# Recognition of a bacterial DUF2949 protein by a nanobody

The target was a bacterial DUF2949 domain-containing protein, and the sequence used may represent one domain of it.

Target sequence: MNNYVSREMIIYLFNVLGLDESTIELGIKLSLKNNTPLPILLWSYGMLTIEELDKLYSFLFQKMD

The binder was a nanobody (VHH) of 122 residues.

Starting design: QVQLQESGGGSVQPGGSLTLSCAASGYDFFFHSMGWFRQAPGKENEGVAAISMLGSSTTYADSVKGRFTISRDNAKDTVYLRMNSLKPEDTAIYYCASPLLSLSSLEGYDYWGQGTQVTVSS

Modelled complex:
């Protein structure tokens, strides 16, 4: 995938944050269409809280190290 | 090059069981839903089962509900079809299929395996 969507994002959203798969699939479609990172897009639509967004990015940052 | 390779077909007696496997390569399997289809001689291709990207959603044809189970192993890029209580009408060539990276139509399956024969007869 590209910089907007990754396996790690999707797995965390589903397994840790508990978003249903249909919500994640819609988010992926919109993320790729709008060139917007999936976490930011989900947050902007109210599907993630700011706390959940912070947890996701903290997780992703640690994976990059 | 995208490849879908079915295996596990064969001949069984009515009431028997088989498990089909479909190994995928040449694309990022994780991001794609997968389906099993079958075609019996003289009949149109029929959807049998489908499974979502993360495996949380499965669908089945009414004729196989309760007897067949679709599953996937994203670590092995493989989708499975466990077939129990097989009947003569399940005799067909079984295909696995995957849509393009498009997130559009359920009928948009663009990649197909070569098929594996399942024969149920006494």
């Amino acid at each position: 995938m590209n910089n907007y969507v990754s396996r790690e994002m999707i797995i965390y959203l589903f397994n840790v944050l508990g978003l249903d798969e249909s919500t994640i699939e819609l988010g992926i479609k919109l993320s790729l269409k709008n060139n917007t990172p999936l976490p930011i897009l989900l947050w902007s639509y109210g599907m993630l809280t700011i706390e959940e967004l912070d947890k996701l990015y903290s997780f992703l940052f640690q994976k990059m190290d | 090059q995208v490849q879908l390779q079915e295996s596990g077909g064969g001949s069984v007696q009515p009431g028997g069981s088989l498990t089909l496997s479909c190994a995928a390569s040449g694309y990022d399997f994780f991001f794609h839903s997968m389906g099993w289809f079958r075609q019996a001689p003289g009949k149109e291709n029929e959807g049998v089962a489908a499974i979502s990207m993360l495996g949380s959603s499965t669908t089945y044809a009414d004729s196989v509900k309760g007897r067949f189970t679709i599953s996937r192993d994203n670590a092995k890029d493989t989708v499975y079809l466990r077939m129990n209580s097989l009947k003569p009408e399940d005799t067909a060539i079984y295909y696995c299929a995957s849509p393009l990276l498009s997130l559009s139509s359920l009928e948009g399956y663009d990649y197909w395996g070569q098929g594996t024969q399942v024969t149920v007869s006494s």

The site on the target was mostly helical. It combined the nonpolar I10, I11, F14, I24 and I28 with the charged R7, E21, E25 and K29, while loops supplied M1, V5 and S6. Numbering runs sequentially along each chain and follows no antibody scheme. All structures and binding effects described here were computed, not measured.

The starting nanobody met this site with two of its three binding loops. In CDR1, D28 formed a salt bridge with target R7, beside nonpolar contacts from F30 and F31. In CDR2, S52, M53, L54 and S56 made hydrogen bonds to target E21. Each candidate carried one edit to the binder and was compared with the reference, meaning the best design up to that point.

## 1. L103->G

The L103->G edit was predicted to leave affinity for the target about the same. Neither leucine nor glycine at this CDR3 position held a steady contact with the target. Elsewhere, binder F31 gained a contact with target S6, and binder M53 with target I10, but these brought no clear advantage. The starting design remained the reference.

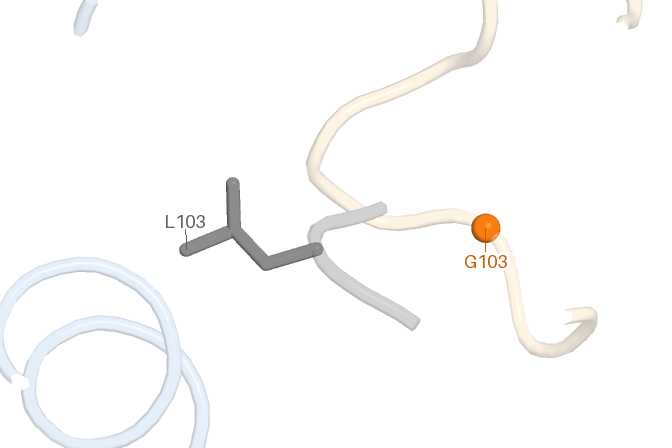
Close-up of L103->G with the old binder laid onto the new pose, the old side chain gray and the new residue orange; target residues, blue in close-ups, are too distant to appear here. The close-ups each come from a single predicted structure, whose polar contacts are dashed; some don't hold up in repeat predictions, and the text doesn't count them.

## 2. F30->K

Computationally, the binder carrying F30->K bound unfavorably compared with the reference. The CDR1 phenylalanine had rested against target R7, I10 and I11, and with lysine the binder could not be placed reliably. A plausible reason is that the edit uncovered the isoleucines while bringing a positive charge near the arginine. F30 was retained.

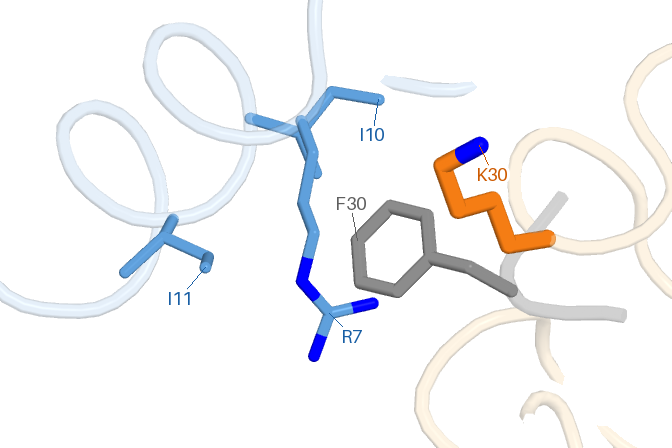
Close-up of F30->K with target R7, I10 and I11.

## 3. S56->R

From what the model said, S56->R likely diminished binding. In CDR2, the serine had touched target F14 and hydrogen-bonded to target E21 through both backbone and side chain. The arginine candidate had no dependable pose and was dropped. Although arginine can pair with glutamate, its long side chain may have been unable to reproduce the close geometry of the serine hydroxyl.

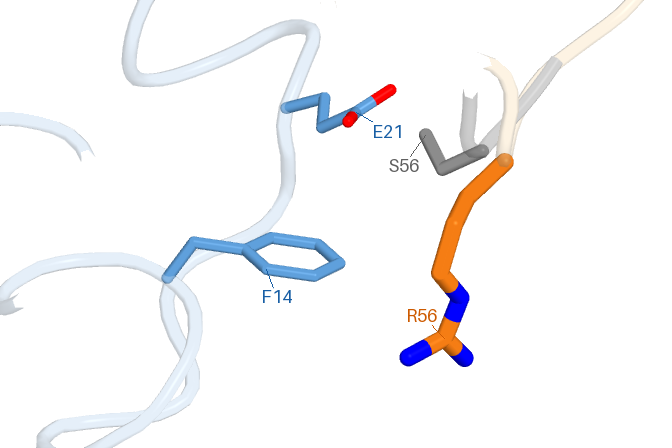
Close-up of S56->R with target F14 and E21.

## 4. S56->F

There was reason to expect that S56->F made binding to the target weaker. An aromatic ring might in principle have stacked with target F14, but no well-defined complex emerged. Phenylalanine lacks the hydroxyl that had bonded to target E21, and its bulk may also have crowded the loop. Serine stayed in place.

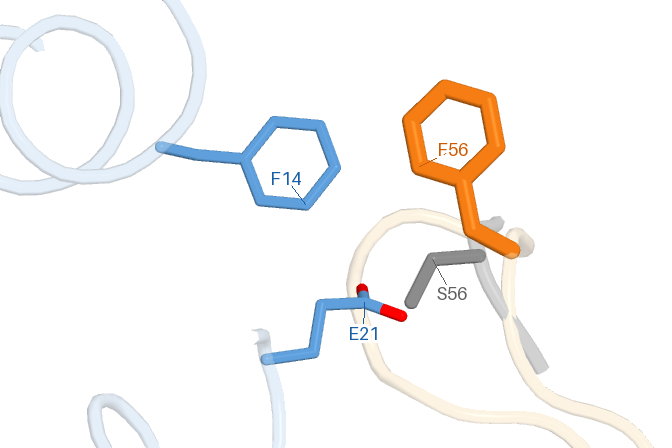
Close-up of S56->F with target F14 and E21.

## 5. F30->Y

The model estimated that F30->Y did not appreciably change binding. Tyrosine kept the contacts with target R7 and I10 but lost that with I11. Binder F31 traded target M1 and R7 for V5 and I28, binder S33 gained a backbone hydrogen bond to target E25, and the salt bridge from binder D28 to target R7 disappeared.

These gains and losses may have roughly cancelled. Set beside the lysine result, this suggested that position 30 suited an aromatic ring. The edit was not carried forward.

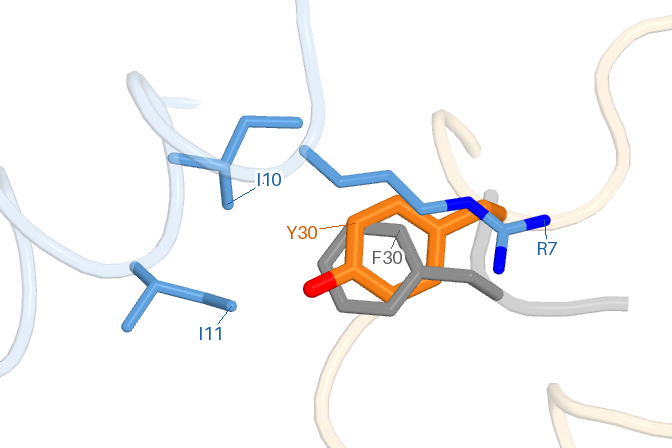
Close-up of F30->Y with target R7, I10 and I11.

## 6. G55->S

With G55->S, the binder's engagement with the target was predicted to be preserved. Glycine at this CDR2 position only grazed target E21, and serine did the same. There seemed to be room for a small side chain but little for it to do, and the reference was unchanged.

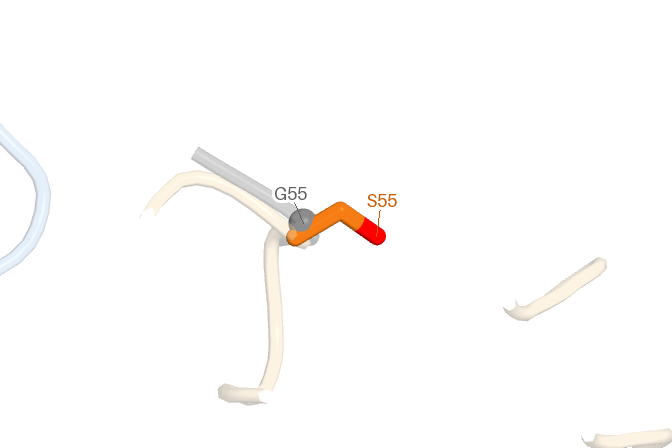
Close-up of G55->S, with no target residue near enough to be drawn.

## 7. P99->I

The P99->I edit boosted predicted affinity for the target. Neither residue at this CDR3 position had a lasting contact with the target, and the gains appeared elsewhere. Binder L101 reached target I28, binder S102 made a backbone hydrogen bond to target E25, and binder F31 met target V5.

Proline restricts the backbone, so replacing it may have let CDR3 settle more closely against the site. This candidate became the reference.

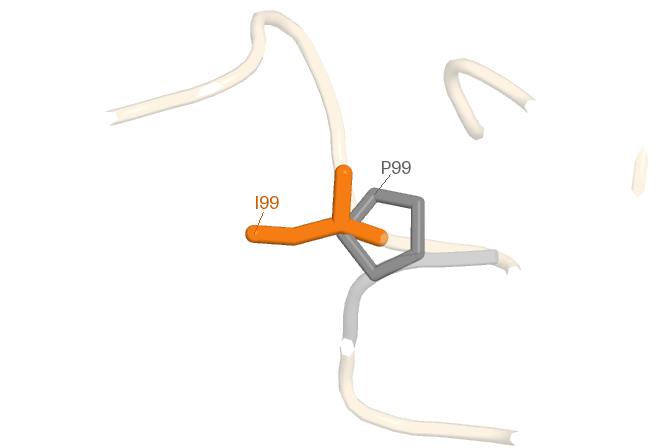
Close-up of P99->I, with no target residue near enough to be drawn.

## 8. D28->Y

Computationally, the binder carrying D28->Y bound far less favorably than the reference. The aspartate had formed a salt bridge with target R7, and with tyrosine the binder's position became uncertain. Lost charge pairing was probably only part of the cause, since the F30->Y candidate had shed the same bridge without a net penalty. The large ring may also have fitted poorly. The edit was discarded.

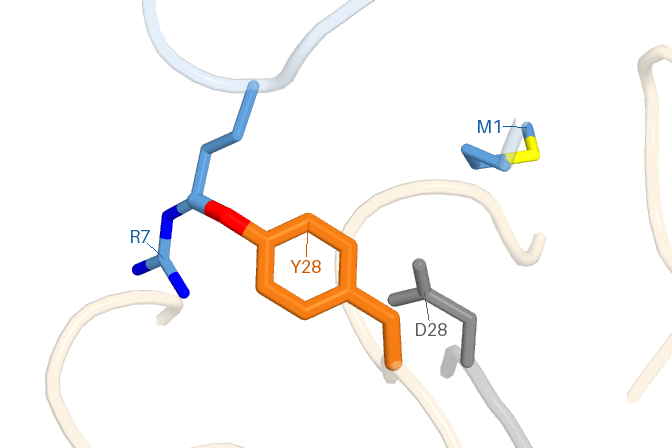
Close-up of D28->Y with target M1 and R7.

## 9. L54->D

According to the model, L54->D likely diminished binding by a large margin. The CDR2 leucine had lain against target I10, F14 and E21, with its backbone hydrogen-bonded to E21. The aspartate candidate gave no reliable arrangement. In the old pose, its carboxylate would have faced nonpolar surface beside another negative charge, which may explain the penalty. L54 was kept.

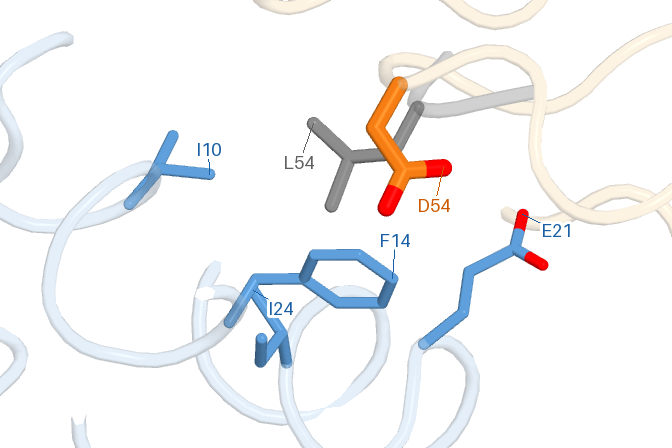
Close-up of L54->D with target I10, F14, E21 and I24.

## 10. F31->D

There was reason to expect that F31->D made binding much weaker. In the reference, this CDR1 ring touched target M1, V5, R7 and I10, whereas the edited binder could not be positioned with confidence. Any attraction between aspartate and target R7 apparently failed to make up for the lost nonpolar surface. The reference stood.

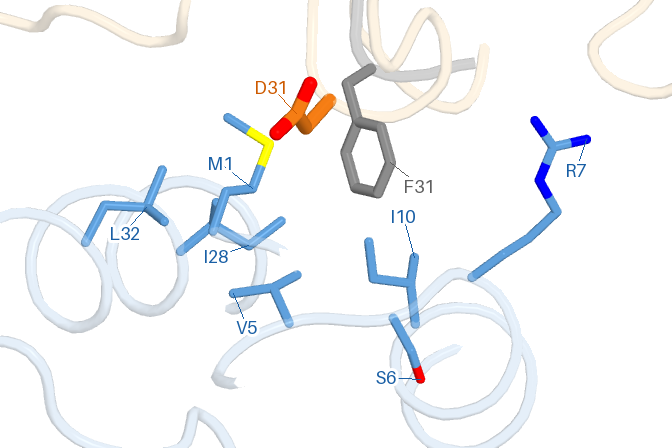
Close-up of F31->D with target residues including M1, V5, R7 and I10.

## 11. F31->A

The model estimated that F31->A greatly diminished binding. Alanine left only a methyl group where the ring had spanned target M1, V5, R7 and I10, and the complex was again poorly defined. Because this edit introduced no charge, it pointed to loss of the large nonpolar side chain as the problem shared by both replacements. F31 was retained.

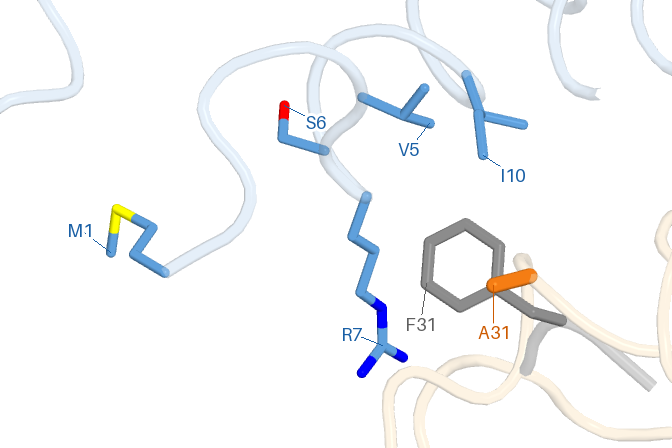
Close-up of F31->A with target M1, V5, S6, R7 and I10.

## 12. D28->T

Once the binder took on D28->T, its engagement with the target was predicted to be impaired. The salt bridge with target R7 was lost, and threonine found no steady partner. At target E25, binder L103 gained a contact while binder S102 lost a hydrogen bond.

Both neutral replacements at position 28 had thus fared worse than aspartate, consistent with a useful negative charge there. Threonine's smaller size may explain why it cost less than tyrosine. The edit was not kept.

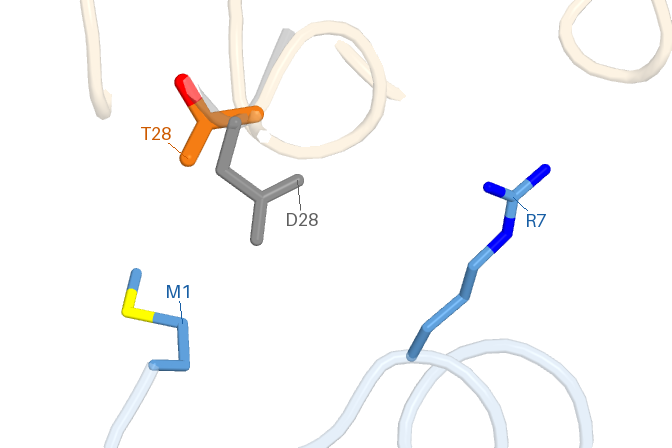
Close-up of D28->T with target M1 and R7.

## 13. S56->H

The S56->H edit severely compromised predicted affinity for the target. The reference serine touched target F14 and E21 and hydrogen-bonded to the latter, but histidine yielded no trustworthy pose. Histidine can donate a hydrogen bond too, so the result suggested that donor chemistry was insufficient without serine's compact shape. The candidate was set aside.

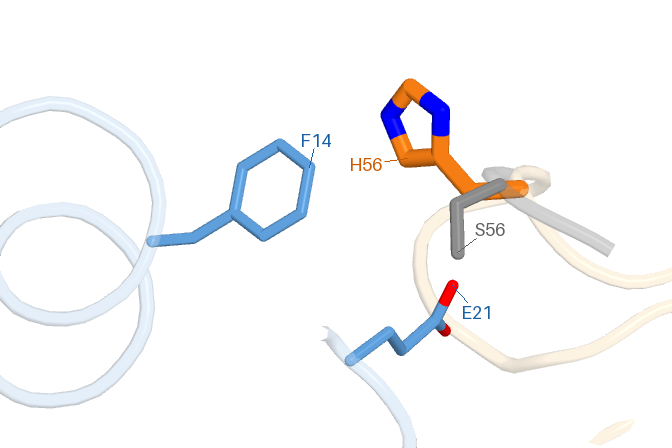
Close-up of S56->H with target F14 and E21.

## 14. S56->M

In the computation, the binder carrying S56->M bound much less favorably than the reference. Methionine is flexible and could have suited target F14, but it could not replace the hydroxyl's bond to target E21, and the binding mode was left unresolved. Every replacement tried here was larger than serine and lacked its hydroxyl, so the effects of size and hydrogen bonding could not be separated. S56 remained.

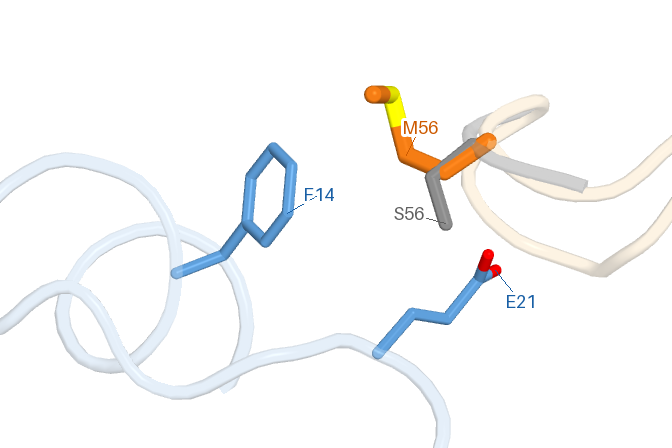
Close-up of S56->M with target F14 and E21.

## 15. M53->H

From what the model said, M53->H likely diminished binding. This CDR2 methionine had leaned on target I28 while its backbone bonded to target E21. With histidine, no convincing placement was found. The stiffer, more polar ring may have matched the isoleucine poorly or disturbed the loop around the glutamate. The reference was unchanged.

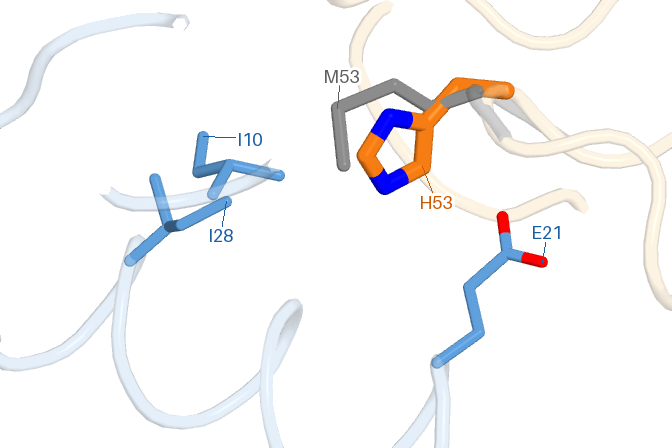
Close-up of M53->H with target I10, E21 and I28.

## 16. L101->F

There was reason to expect that L101->F made binding to the target stronger. Leucine and phenylalanine at this CDR3 position touched the same target residues, E25, I28 and K29. Meanwhile, binder M53 lost its contact with target I28, and binder S102 lost its hydrogen bonds to target E25.

The contacts alone therefore did not explain the gain. The broader ring may have better covered target I28 and the aliphatic parts of its charged neighbors. This candidate, carrying both P99->I and L101->F, became the reference.

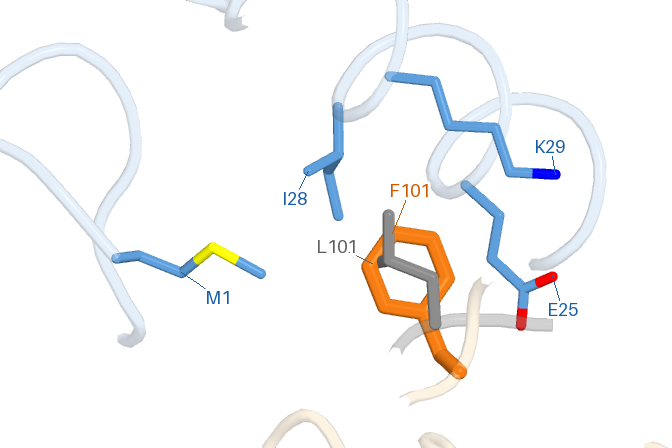
Close-up of L101->F with target M1, E25, I28 and K29.

## 17. L103->G

The model estimated that L103->G boosted binding. Leucine had held no steady contact with the target, whereas glycine made a backbone hydrogen bond to target E25. Binder F31 lost its contact with target V5. Glycine's flexibility and lack of a side chain may have let the backbone approach the glutamate.

The same edit had been neutral in the starting design, so its benefit appeared to depend on P99->I, L101->F or both. It was carried forward.

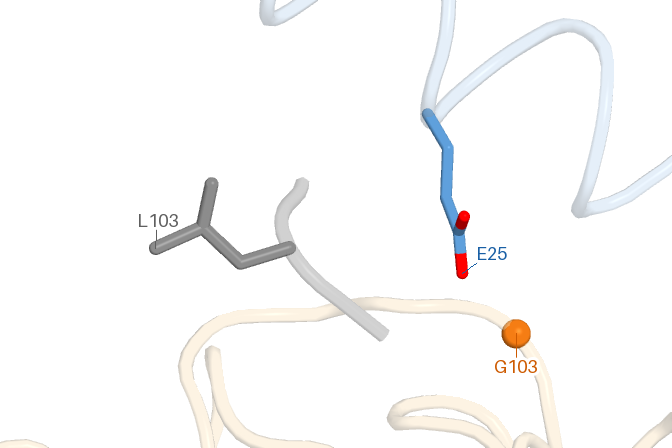
Close-up of L103->G with target E25, the old binder laid onto the new pose.

## The final design

The best design overall combined P99->I, L101->F and L103->G, all in CDR3. It was predicted to bind far better than the starting nanobody, and its interface was modelled with confidence.

Final design: QVQLQESGGGSVQPGGSLTLSCAASGYDFFFHSMGWFRQAPGKENEGVAAISMLGSSTTYADSVKGRFTISRDNAKDTVYLRMNSLKPEDTAIYYCASILFSGSSLEGYDYWGQGTQVTVSS

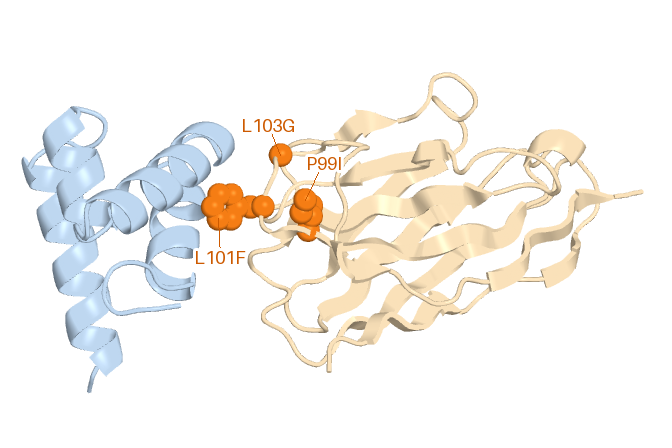
The whole final complex, with the target pale blue, the binder pale orange and the side chains that differ from the start as orange spheres.

## What this target wants from a binder

In CDR1, the predictions favored an aspartate at position 28 to pair with target R7, and aromatic rings at 30 and 31 over target R7 and I10, with F30 also reaching target I11. Tyrosine was tolerated at 30. Lysine at 30, alanine or aspartate at 31, and threonine or tyrosine at 28 were disfavored.

In CDR2, they favored a close set of hydrogen bonds around target E21, supplied by serines at 52 and 56 and the backbone at 53, 54 and 56. Leucine at 54 covered target I10 and F14, and methionine was preferred to histidine at 53. The changes to avoid were a negative charge at 54 and bulky replacements for the serine at 56.

In CDR3, they favored isoleucine over proline at 99 and phenylalanine at 101, set against target E25, I28 and K29. With those in place, they also favored glycine at 103, whose backbone could then bond to target E25.